Reading a binder's face on dihydrofolate reductase

On one face of this target, a phenylalanine sits on a helix, ringed by lysines and arginines. An oily ring among positive charges asks two things of a partner at once: something greasy to cover the ring, and something acidic to answer the charges. The target is dihydrofolate reductase from Phlebobranchia, a group of sea squirts, and the sequence shown may be one domain of it. The enzyme makes the tetrahydrofolate that cells need to build DNA. Everything below, structures and outcomes alike, is computed; nothing has been measured.

Target sequence: MPAKDIKIHSVVACCNNGGIGFKGRLPWRLPKEMKYFKRITTGEVEEFGGRRNVVIIGRKTWESIPKSFKPLKDRINIVISRTLDKDCEGPDLVVNSLDELIDLLHSKPWCDKINQVFNIGGNEIYKLIHNSQYCGKIYLTRVLADLQCDTFLENLDDNFTKLPTEGFPEVPQGIQMDKNDLQWKVEVYEKKTT
Starting binder sequence: MSEEEIVSILRRYGLAFYALFKANGYDEKGEDFLEDLRELLRRVRDESLEEVFAKFFNIIRFYASYLDIDEEEEENAFRELFEE

Modelled complex:
Amino acid sequence: MPAKDIKIHSVVACCNNGGIGFKGRLPWRLPKEMKYFKRITTGEVEEFGGRRNVVIIGRKTWESIPKSFKPLKDRINIVISRTLDKDCEGPDLVVNSLDELIDLLHSKPWCDKINQVFNIGGNEIYKLIHNSQYCGKIYLTRVLADLQCDTFLENLDDNFTKLPTEGFPEVPQGIQMDKNDLQWKVEVYEKKTT
Amino acid sequence: MSEEEIVSILRRYGLAFYALFKANGYDEKGEDFLEDLRELLRRVRDESLEEVFAKFFNIIRFYASYLDIDEEEEENAFRELFEE
């Protein structure tokens, strides 16, 4: 039986001007936000009947993860890259395109092994997914600070609608306090119809 | 900044951060952290300063997610490394 429409949700953080990076790193360190990231992308594994959430990872983001943390635990790690060898050690899978990813996720045995699919960046992958028919929810962390950045998330206002967060129990409500008195909050977006 | 200075700073910060793992009972993760740090230090000669620090901050970011540490305690452990 063919799988239903796959939606790829995004988990992304930006500071006030839409900045998501500076010189190959995040311009912030937010341990509590990182725990949220782990929680939302992993989910309640025991409730999945043997299925696992998928994380979709671009090459630069994959290479930024410390060796001891790869692959990210309790999630199926799929790297999208035109340049990485499919035999590359570390990821569960490497695909060369979004079309190949979608075909893979619809095929056995993967269609029986997956629960939700999350895109965790980097910026190339956010752009790819957000402009595709497969775009699901965007879980956007707003870091409430003005920080120097050289990489910016595409503005969501034209094509996305903010949803009330009360419908998303996995999302922390309201403003969160983190390291160095940095504050953040999570917003949820969905793509506008038509 | 010289390679020796970079390695010295990263070692001092790394050991202070490792001590936080030990103090919080995360001995196994502390050992994983040290191994990731050693791997980075082996590459200092081969990479730009920017790349080395970016990788170091990513190591810290991932390992900090395992610690439920008072921010004051963490800052006290690392203060002199970042007050220059």
């Amino acid at each position: 039986m063919p799988a239903k429409d796959i939606k790829i949700h995004s988990v992304v953080a930006c500071c006030n001007n839409g900045g998501i990076g500076f010189k190959g790193r995040l311009p912030w360190r937010l341990p509590k936000e990182m725990k949220y990231f782990k929680r939302i992308t992993t989910g309640e594994v025991e409730e999945f009947g043997g299925r696992r959430n998928v994380v979709i990872i671009g090459r630069k983001t994959w290479e930024s993860i410390p060796k001891s943390f790869k692959p990210l635990k309790d999630r199926i790690n799929i790297v999208i890259s035109r340049t990485l060898d499919k035999d590359c050690e570390g990821p569960d899978l490497v695909v060369n395109s979004l079309d190949e990813l979608i075909d893979l996720l619809h095929s056995k045995p993967w269609c029986d092994k997956i629960n939700q699919v999350f895109n965790i960046g980097g910026n190339e992958i956010y752009k790819l997914i957000h402009n595709s028919q497969y775009c699901g929810k965007i879980y956007l962390t707003r870091v409430l600070a003005d920080l120097q950045c050289d990489t910016f998330l595409e503005n969501l206002d034209d094509n996305f609608t903010k949803l009330p967060t009360e419908g998303f129990p996995e999302v922390p409500q309201g403003i969160q306090m983190d390291k160095n008195d940095l504050q953040w909050k999570v917003e949820v977006y969905e793509k506008k119809t038509t | 900044m010289s390679e020796e200075e970079i390695v010295s700073i990263l070692r001092r910060y790394g050991l202070a951060f490792y001590a936080l793992f030990k103090a919080n009972g995360y001995d196994e993760k502390g050992e994983d952290f040290l191994e990731d740090l050693r791997e980075l230090l082996r590459r200092v000669r081969d990479e730009s300063l920017e790349e080395v620090f970016a990788k170091f901050f990513n190591i810290i970011r991932f390992y900090a997610s395992y610690l439920d540490i008072d921010e004051e305690e963490e800052e006290n452990a690392f203060r002199e490394l970042f007050e220059e």

The phenylalanine is target Phe69. Near it lie Met34, Ile65, Pro66 and Ser68, and the charges come from Lys23, Arg25, Arg29, Lys35 and Lys179. The binder is an 84-residue helical minibinder. In the starting model its third helix lays Phe62, Tyr63 and Tyr66 against Phe69, while Asp36 on helix 2 hydrogen-bonds to Ser68. Acidic residues sit around the rim: Glu50 near Lys23, Asp68 near Lys35, and Glu74 near Arg29 and Lys179. Each design below changes the parent sequence, the best one so far.

1. True or false: changing Glu50 to Gly and Glu71 to Pro together is predicted to cost the binder some of its binding. In the parent sequence, Glu50 on helix 3 forms a salt bridge with target Lys23, and Glu71, in the loop before helix 4, hydrogen-bonds to the backbone of target Lys179, though it also sits near the like-charged Asp178. True: binding is predicted to weaken, and the parent sequence stays. The model gives no trustworthy placement for the variant, so its new contacts cannot be read. Losing two acids beside lysines may be the reason, but the pair cannot be separated.

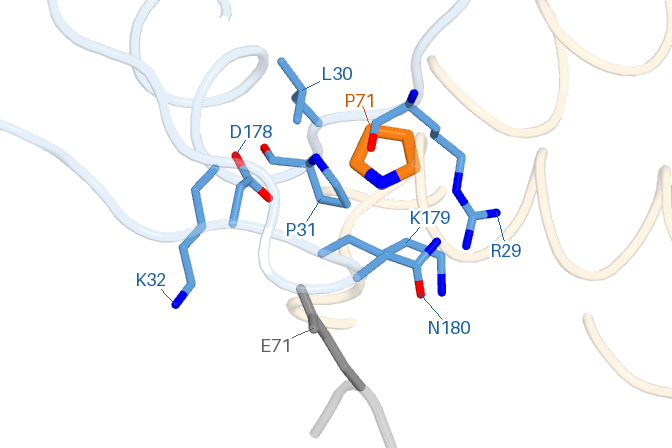
Glu71 to Pro, with the variant laid onto the earlier design's pose; the old side chain is gray, the new one orange, and target residues including Arg29, Asp178, Lys179 and Asn180 are blue. Throughout, dashed lines are the polar contacts of just the one model drawn; some don't hold up in repeat predictions, and the text doesn't count them.

2. How is the Glu74 to Gln design predicted to bind, compared with the parent sequence? Glu74, on helix 4, bridges two positive target residues, Arg29 and Lys179. Glutamine is nearly the same size but carries no charge. The design is predicted to bind more weakly, and the glutamate stays. Again the variant's pose is too uncertain to interpret. Since size hardly changes, the lost negative charge is the likely culprit.

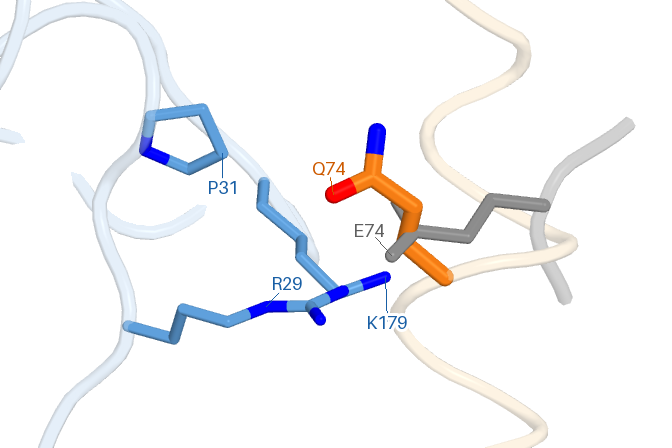
Glu74 to Gln, laid onto the earlier design's pose, with target Arg29, Pro31 and Lys179.

3. With Asp68 to Gly, is the binder predicted to become less sticky toward the target? Asp68 sits in the loop after helix 3 and forms a salt bridge with target Lys35. Glycine has no side chain to offer. Yes, less sticky, by the prediction, so Asp68 remains. No dependable pose shows what replaces the contact, but an unanswered lysine is a reasonable explanation.

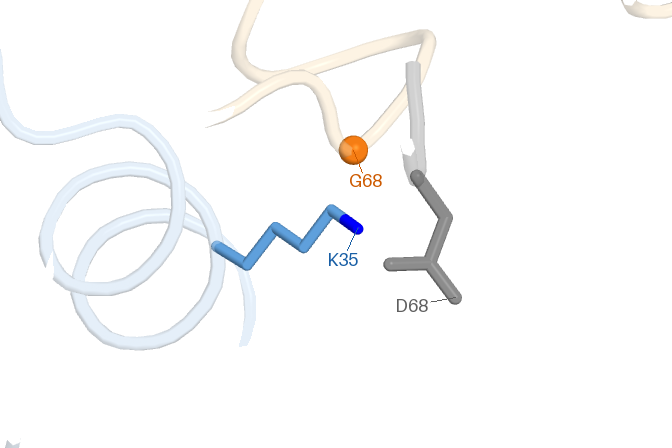
Asp68 to Gly, laid onto the earlier design's pose, with target Lys35.

4. Is the Glu50 to Asp design predicted to hold the target more tightly or more loosely? The parent's Glu50 packs against target Lys23 and pairs with its charge. Aspartate keeps the charge on a shorter side chain. More tightly, the model predicts, and Asp50 joins the parent sequence. Oddly, the modelled contact with Lys23 becomes very slight, so the visible contacts do not explain the gain.

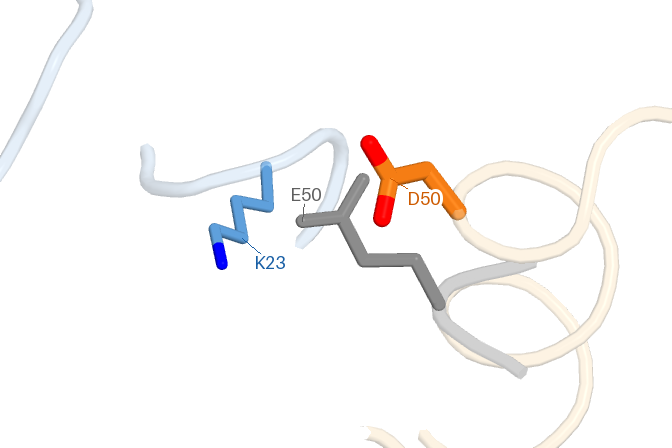
Glu50 to Asp, with target Lys23.

5. True or false: Glu71 to Ala is predicted to cost the binder some of its binding. In the updated parent sequence, Glu71 packs against target Asn180, at the edge of the site. Alanine is small and uncharged. True, and the predicted loss is large; Glu71 stays. The variant has no reliable pose, so only an inference is possible: alanine gives up both the bulk and the charge that glutamate brings to this edge.

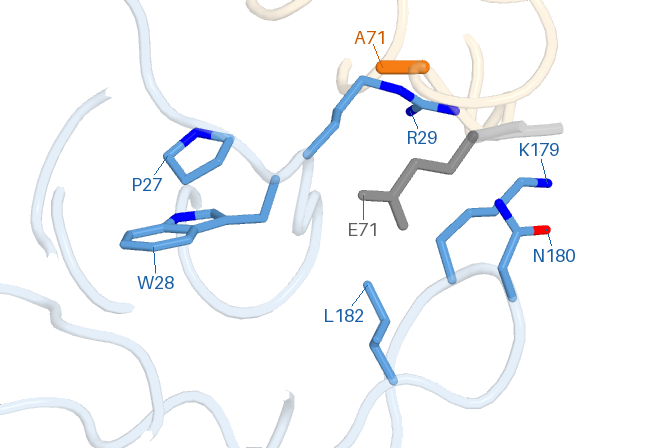
Glu71 to Ala, laid onto the earlier design's pose, with target residues including Arg29, Lys179 and Asn180.

6. How is the Tyr66 to Asp design predicted to bind, compared with the parent sequence? Tyr66 lies near the end of helix 3. It touched Phe69 in the starting model, but in the current parent it has no steady target contact. The aspartate design is predicted to bind more tightly, and Asp66 is carried forward. It forms a salt bridge with target Lys38. Elsewhere, Asn58 gains hydrogen bonds to Ser64, to both its side chain and its backbone, and Ser65 packs on Met34. An acid meeting a lysine probably helps more than an idle ring.

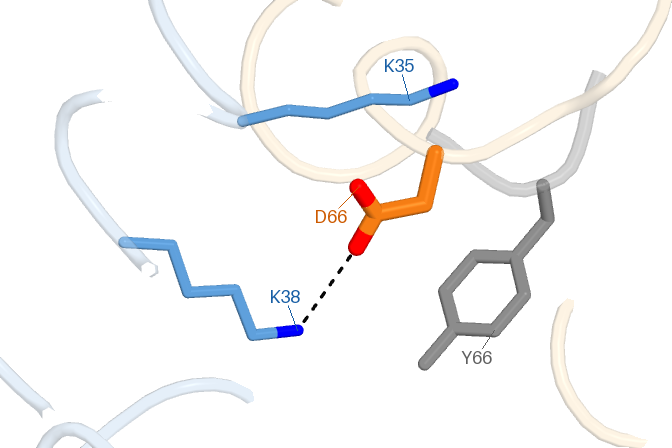
Tyr66 to Asp, with the old binder laid onto the new pose and target Lys35 and Lys38 drawn.

7. Is the binder predicted to become less sticky when Arg79 is replaced by Asp? Arg79, on helix 4, has no steady contact with the target, and the replacement reverses its charge. No, it is predicted to be about equally sticky, and the parent sequence keeps its arginine. Asp79 finds no steady contact either, which fits a position that takes little part in the interface.

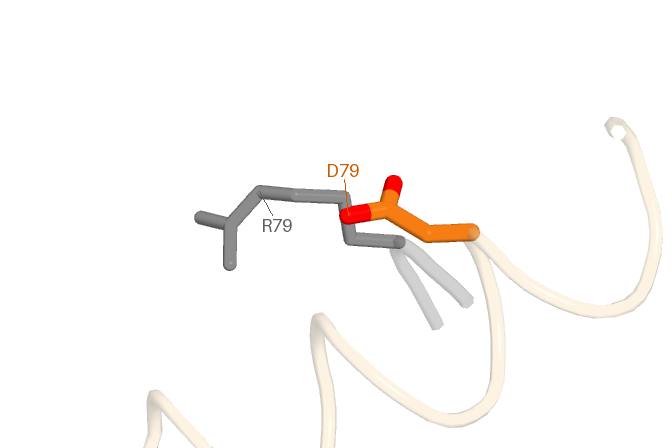
Arg79 to Asp, where no target residue is close enough to be drawn.

8. Are three replacements together, Ala16 to Arg, Phe62 to Tyr and Phe78 to Trp, predicted to give tighter or looser binding? Phe62 is central to helix 3, covering target Met34, Ile65, Pro66 and Phe69. Ala16 on helix 1 and Phe78 on helix 4 have no steady target contact. Tighter, according to the prediction, and all three enter the parent sequence. Tyr62 keeps every contact of Phe62, Trp78 now packs on Arg29, and Glu75 forms a salt bridge with the same arginine. Meanwhile Asp66 loses its bridge to Lys38, and Ser65 its packing on Met34. The larger ring against Arg29 may contribute, but the three cannot be told apart.

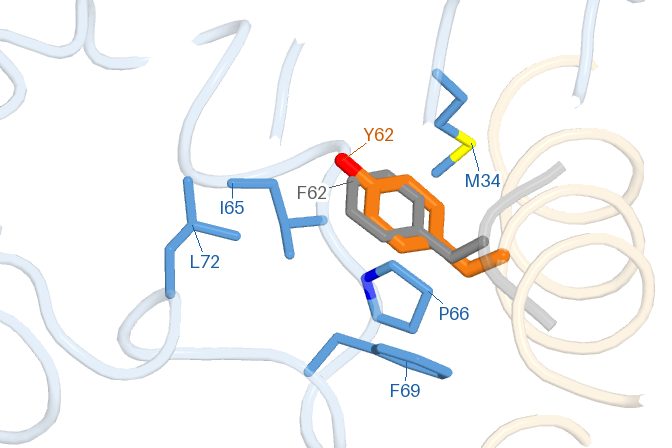
Phe62 to Tyr, with target Met34, Ile65, Pro66, Phe69 and Leu72.

9. True or false: Ser65 to Val with Glu74 to Met is predicted to cost the binder some of its binding. Ser65 makes only passing contact with target Pro31, Met34 and Lys35, and Glu74, which bridged two charges in the starting model, now only grazes Arg29 and Lys179. False: binding is predicted to improve, and both replacements are carried forward. Val65 packs firmly on Pro31, Met34 and Lys35, while Met74 makes only light contact with Arg29. Asp68 is again paired with Lys35, and Asp70 pairs with Lys179. Valine's greasier surface suits Met34 and Pro31, though the gain belongs to the pair.

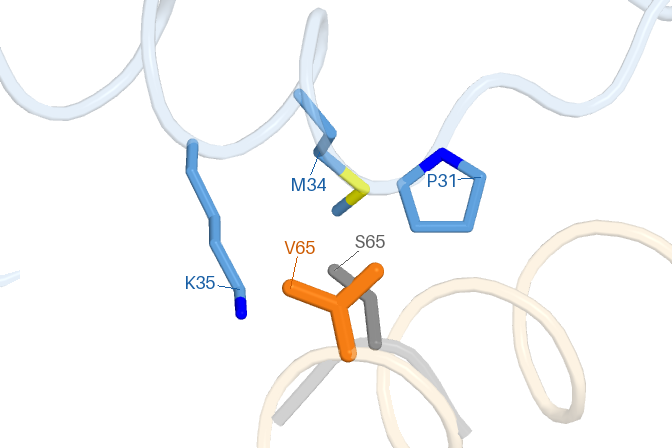
Ser65 to Val, with target Pro31, Met34 and Lys35.

10. How is the Glu75 to Asp design predicted to bind, compared with the parent sequence? Glu75, on helix 4, forms a salt bridge with target Arg29 and packs on Lys179. Aspartate has the same charge on a shorter side chain. The design is predicted to bind more weakly, so Glu75 stays. Yet Asp75 is modelled in salt bridges with both Arg29 and Lys179, so the contacts leave the loss largely unexplained.

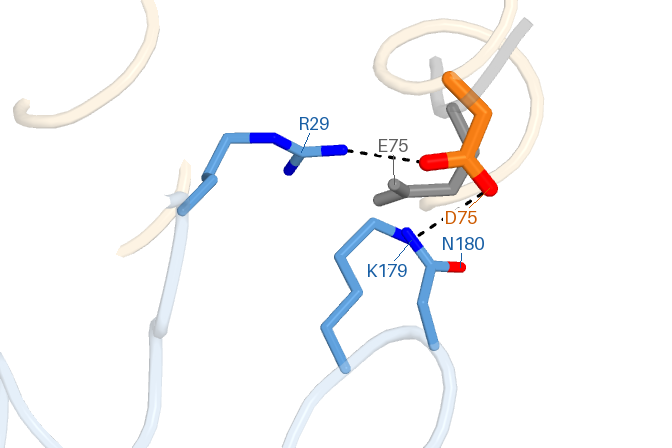
Glu75 to Asp, with target Arg29, Lys179 and Asn180.

11. With Asp32 to Glu, is the binder predicted to become less sticky? Asp32, on helix 2, packs against target Ser68. Glutamate is one carbon longer and equally charged. No, it is predicted to become stickier, and Glu32 joins the parent sequence. The contact with Ser68 actually thins to a light touch, so the gain has no visible source at this position.

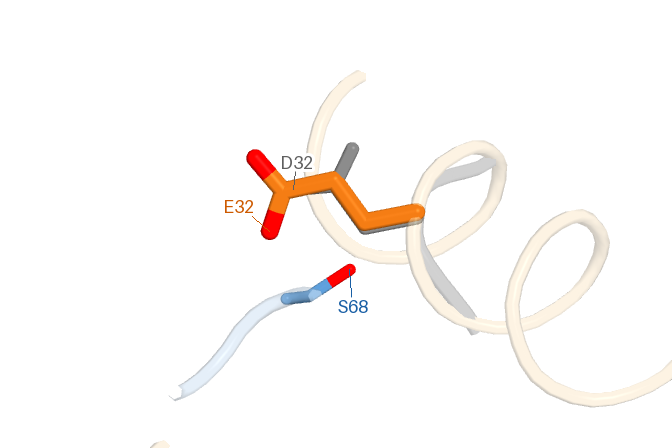
Asp32 to Glu, with target Ser68.

12. Is the Arg61 to Met design predicted to hold the target more tightly or more loosely than the parent sequence? Arg61, on helix 3, packs on target Leu26 and Met34. Methionine is also long and flexible, but uncharged. More loosely, the model expects, and the arginine is kept. Met61 still packs on Met34, but trades Leu26 for Arg29. That lost contact with Leu26 may be part of the cost.

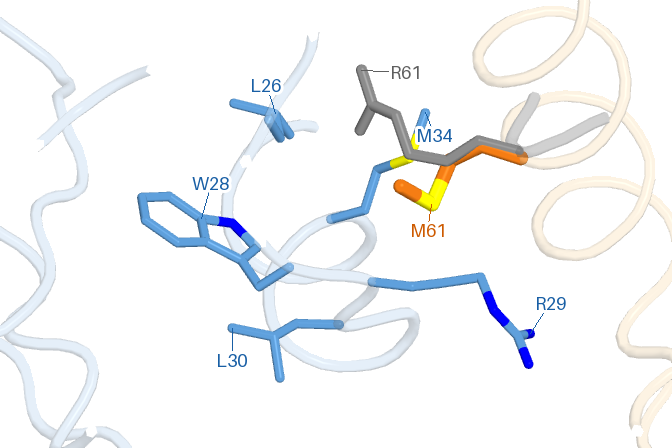
Arg61 to Met, with target residues including Leu26, Arg29 and Met34.

13. True or false: Asp68 to Gln together with Phe82 to Trp is predicted to cost the binder some of its binding. Asp68 holds its salt bridge with target Lys35, while Phe82, late in helix 4, only brushes Arg25. True, with a large predicted loss, and neither replacement is kept. Trp82 does pack on Arg25, but Gln68 has no steady contact and Phe57 comes away from Leu26. The missing charge opposite Lys35 is a plausible cause, though the two changes came together.

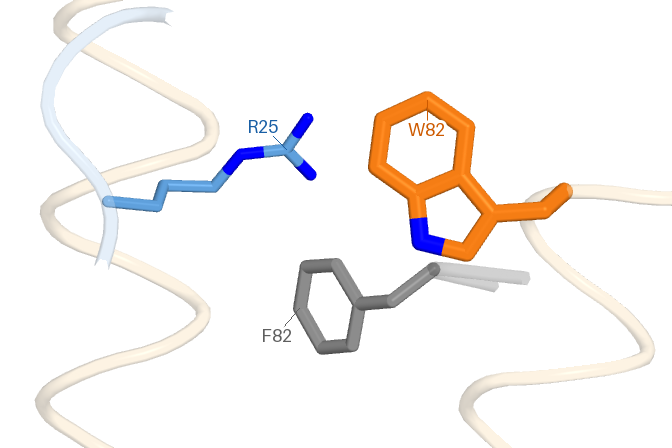
Phe82 to Trp, with the old binder laid onto the new pose and target Arg25 drawn.

14. How is the Glu32 to Ala design predicted to bind, compared with the parent sequence? Glu32 touches target Ser68 only lightly, and alanine removes most of its side chain. The two are predicted to bind about equally well, and the parent sequence keeps Glu32. Ala32 grazes Ser68 in much the same way, which suggests that glutamate's charge is not essential here.

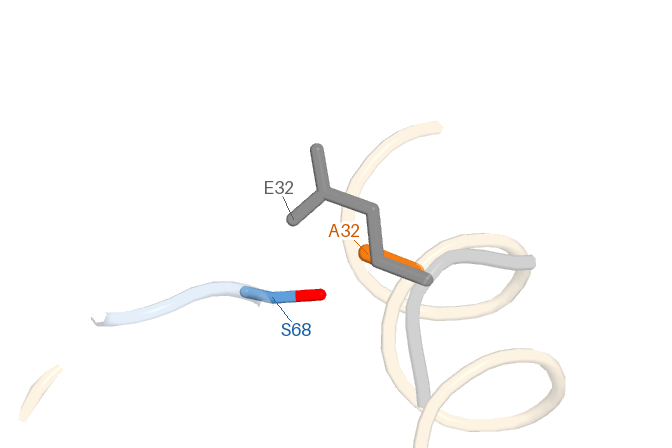
Glu32 to Ala, with target Ser68.

15. Is Glu72 to Asp predicted to leave the binder less sticky? Glu72 opens helix 4 and has no steady contact with the target. The charge is kept and the side chain shortened. Yes, less sticky, by the prediction, and Glu72 stays. Asp72 has no steady target contact either, so the contacts offer no reason; an effect within the binder itself is possible.

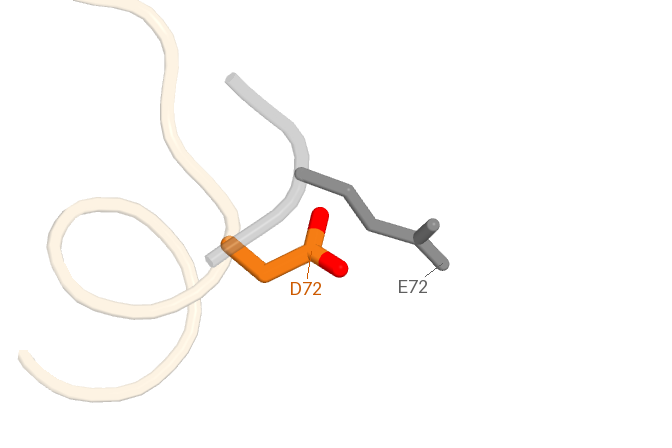
Glu72 to Asp, where no target residue is close enough to be drawn.

16. Are Lys55 to Leu, Tyr62 to Phe and Glu71 to Tyr, made together, predicted to tighten or loosen the binding? Lys55 on helix 3 lightly touches target Glu63, Tyr62 covers Met34, Ile65, Pro66 and Phe69, and Glu71 currently has no steady contact. Loosen it, by the prediction, and none of the three is adopted. Leu55 packs on Ser64, Phe62 keeps all of Tyr62's contacts, and Tyr71 packs on Arg29. But Glu75 loses its hold on Lys179, and Phe57 its contact with Leu26. Those losses may outweigh the new packing; which replacement causes them is unclear.

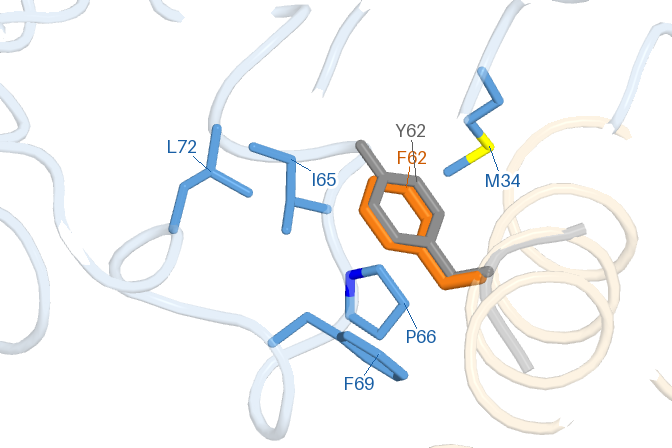
Tyr62 to Phe, with target Met34, Ile65, Pro66, Phe69 and Leu72.

17. True or false: Glu75 to Asp, now in the updated parent sequence with Glu32, is predicted to cost the binder some of its binding. Here Glu75 forms salt bridges with both target Arg29 and Lys179, and packs on Lys179 too. False: binding is predicted to hold about level, and the parent sequence stays as it is. Asp75 retains both salt bridges and loses only the packing. The kept charge fits this result, but does not explain why the same swap looked worse before.

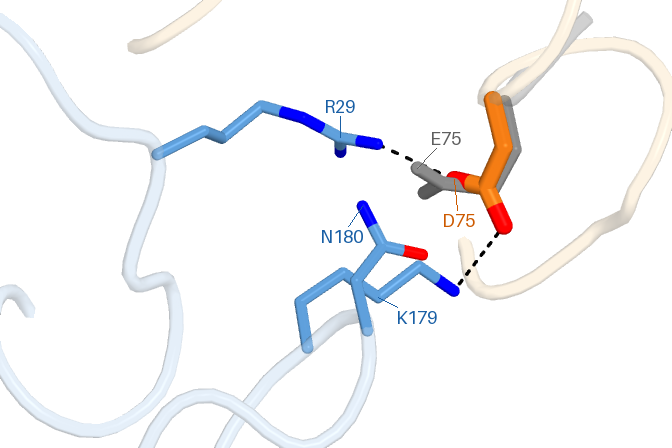
Glu75 to Asp, with target Arg29, Lys179 and Asn180.

The best design overall is therefore the parent sequence that took in Glu32, and it is predicted to bind far better than the starting one. It differs from the start by Arg16, Glu32, Asp50, Tyr62, Val65, Asp66, Met74 and Trp78.

Final binder sequence: MSEEEIVSILRRYGLRFYALFKANGYDEKGEEFLEDLRELLRRVRDESLDEVFAKFFNIIRYYAVDLDIDEEEMENAWRELFEE

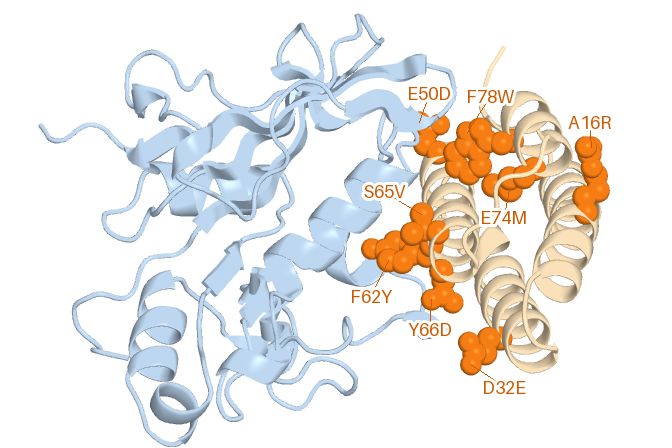
The whole final complex, with the target pale blue, the binder pale orange, and the side chains that differ from the start shown as orange spheres.

What does this target want from a binder? The predictions favor a greasy strip along helix 3, edged with acids. Position 62 calls for a large aromatic ring over Met34, Ile65, Pro66 and Phe69; tyrosine and phenylalanine make the same contacts, and neither swap was tested alone. Phe57, Ile59 and Tyr63 extend that strip, and position 65 seems to suit a compact greasy side chain such as valine, though it arrived with Met74. Arg61 is better left as arginine than changed to methionine.

Around the strip, the lysines and arginines call for negative charge. Asp68 opposite Lys35 is the clearest case: glycine there is predicted to hurt, and so is glutamine, though the latter came with another change. Glu75 serves Arg29 and Lys179, and shortening it to aspartate brings either a predicted loss or no clear change. Asp50 is favored over Glu50, and Asp66 over Tyr66, even though Asp66's salt bridge does not last into the final model. Asp36, never varied, holds Ser68 by hydrogen bonds.

What should be avoided? Cutting Glu71 to alanine is the clearest warning, and its swaps to proline and tyrosine also sat in designs predicted to be weaker. Position 74 depends on its surroundings: losing the charge hurt early on, yet methionine later fitted within a better pair. Position 79 looks forgiving, since Asp79 changes little. At position 32, glutamate is favored over aspartate, but alanine does about as well as glutamate. Glu72 is a caution of another kind: a residue with no steady hold on the target can still matter to the prediction.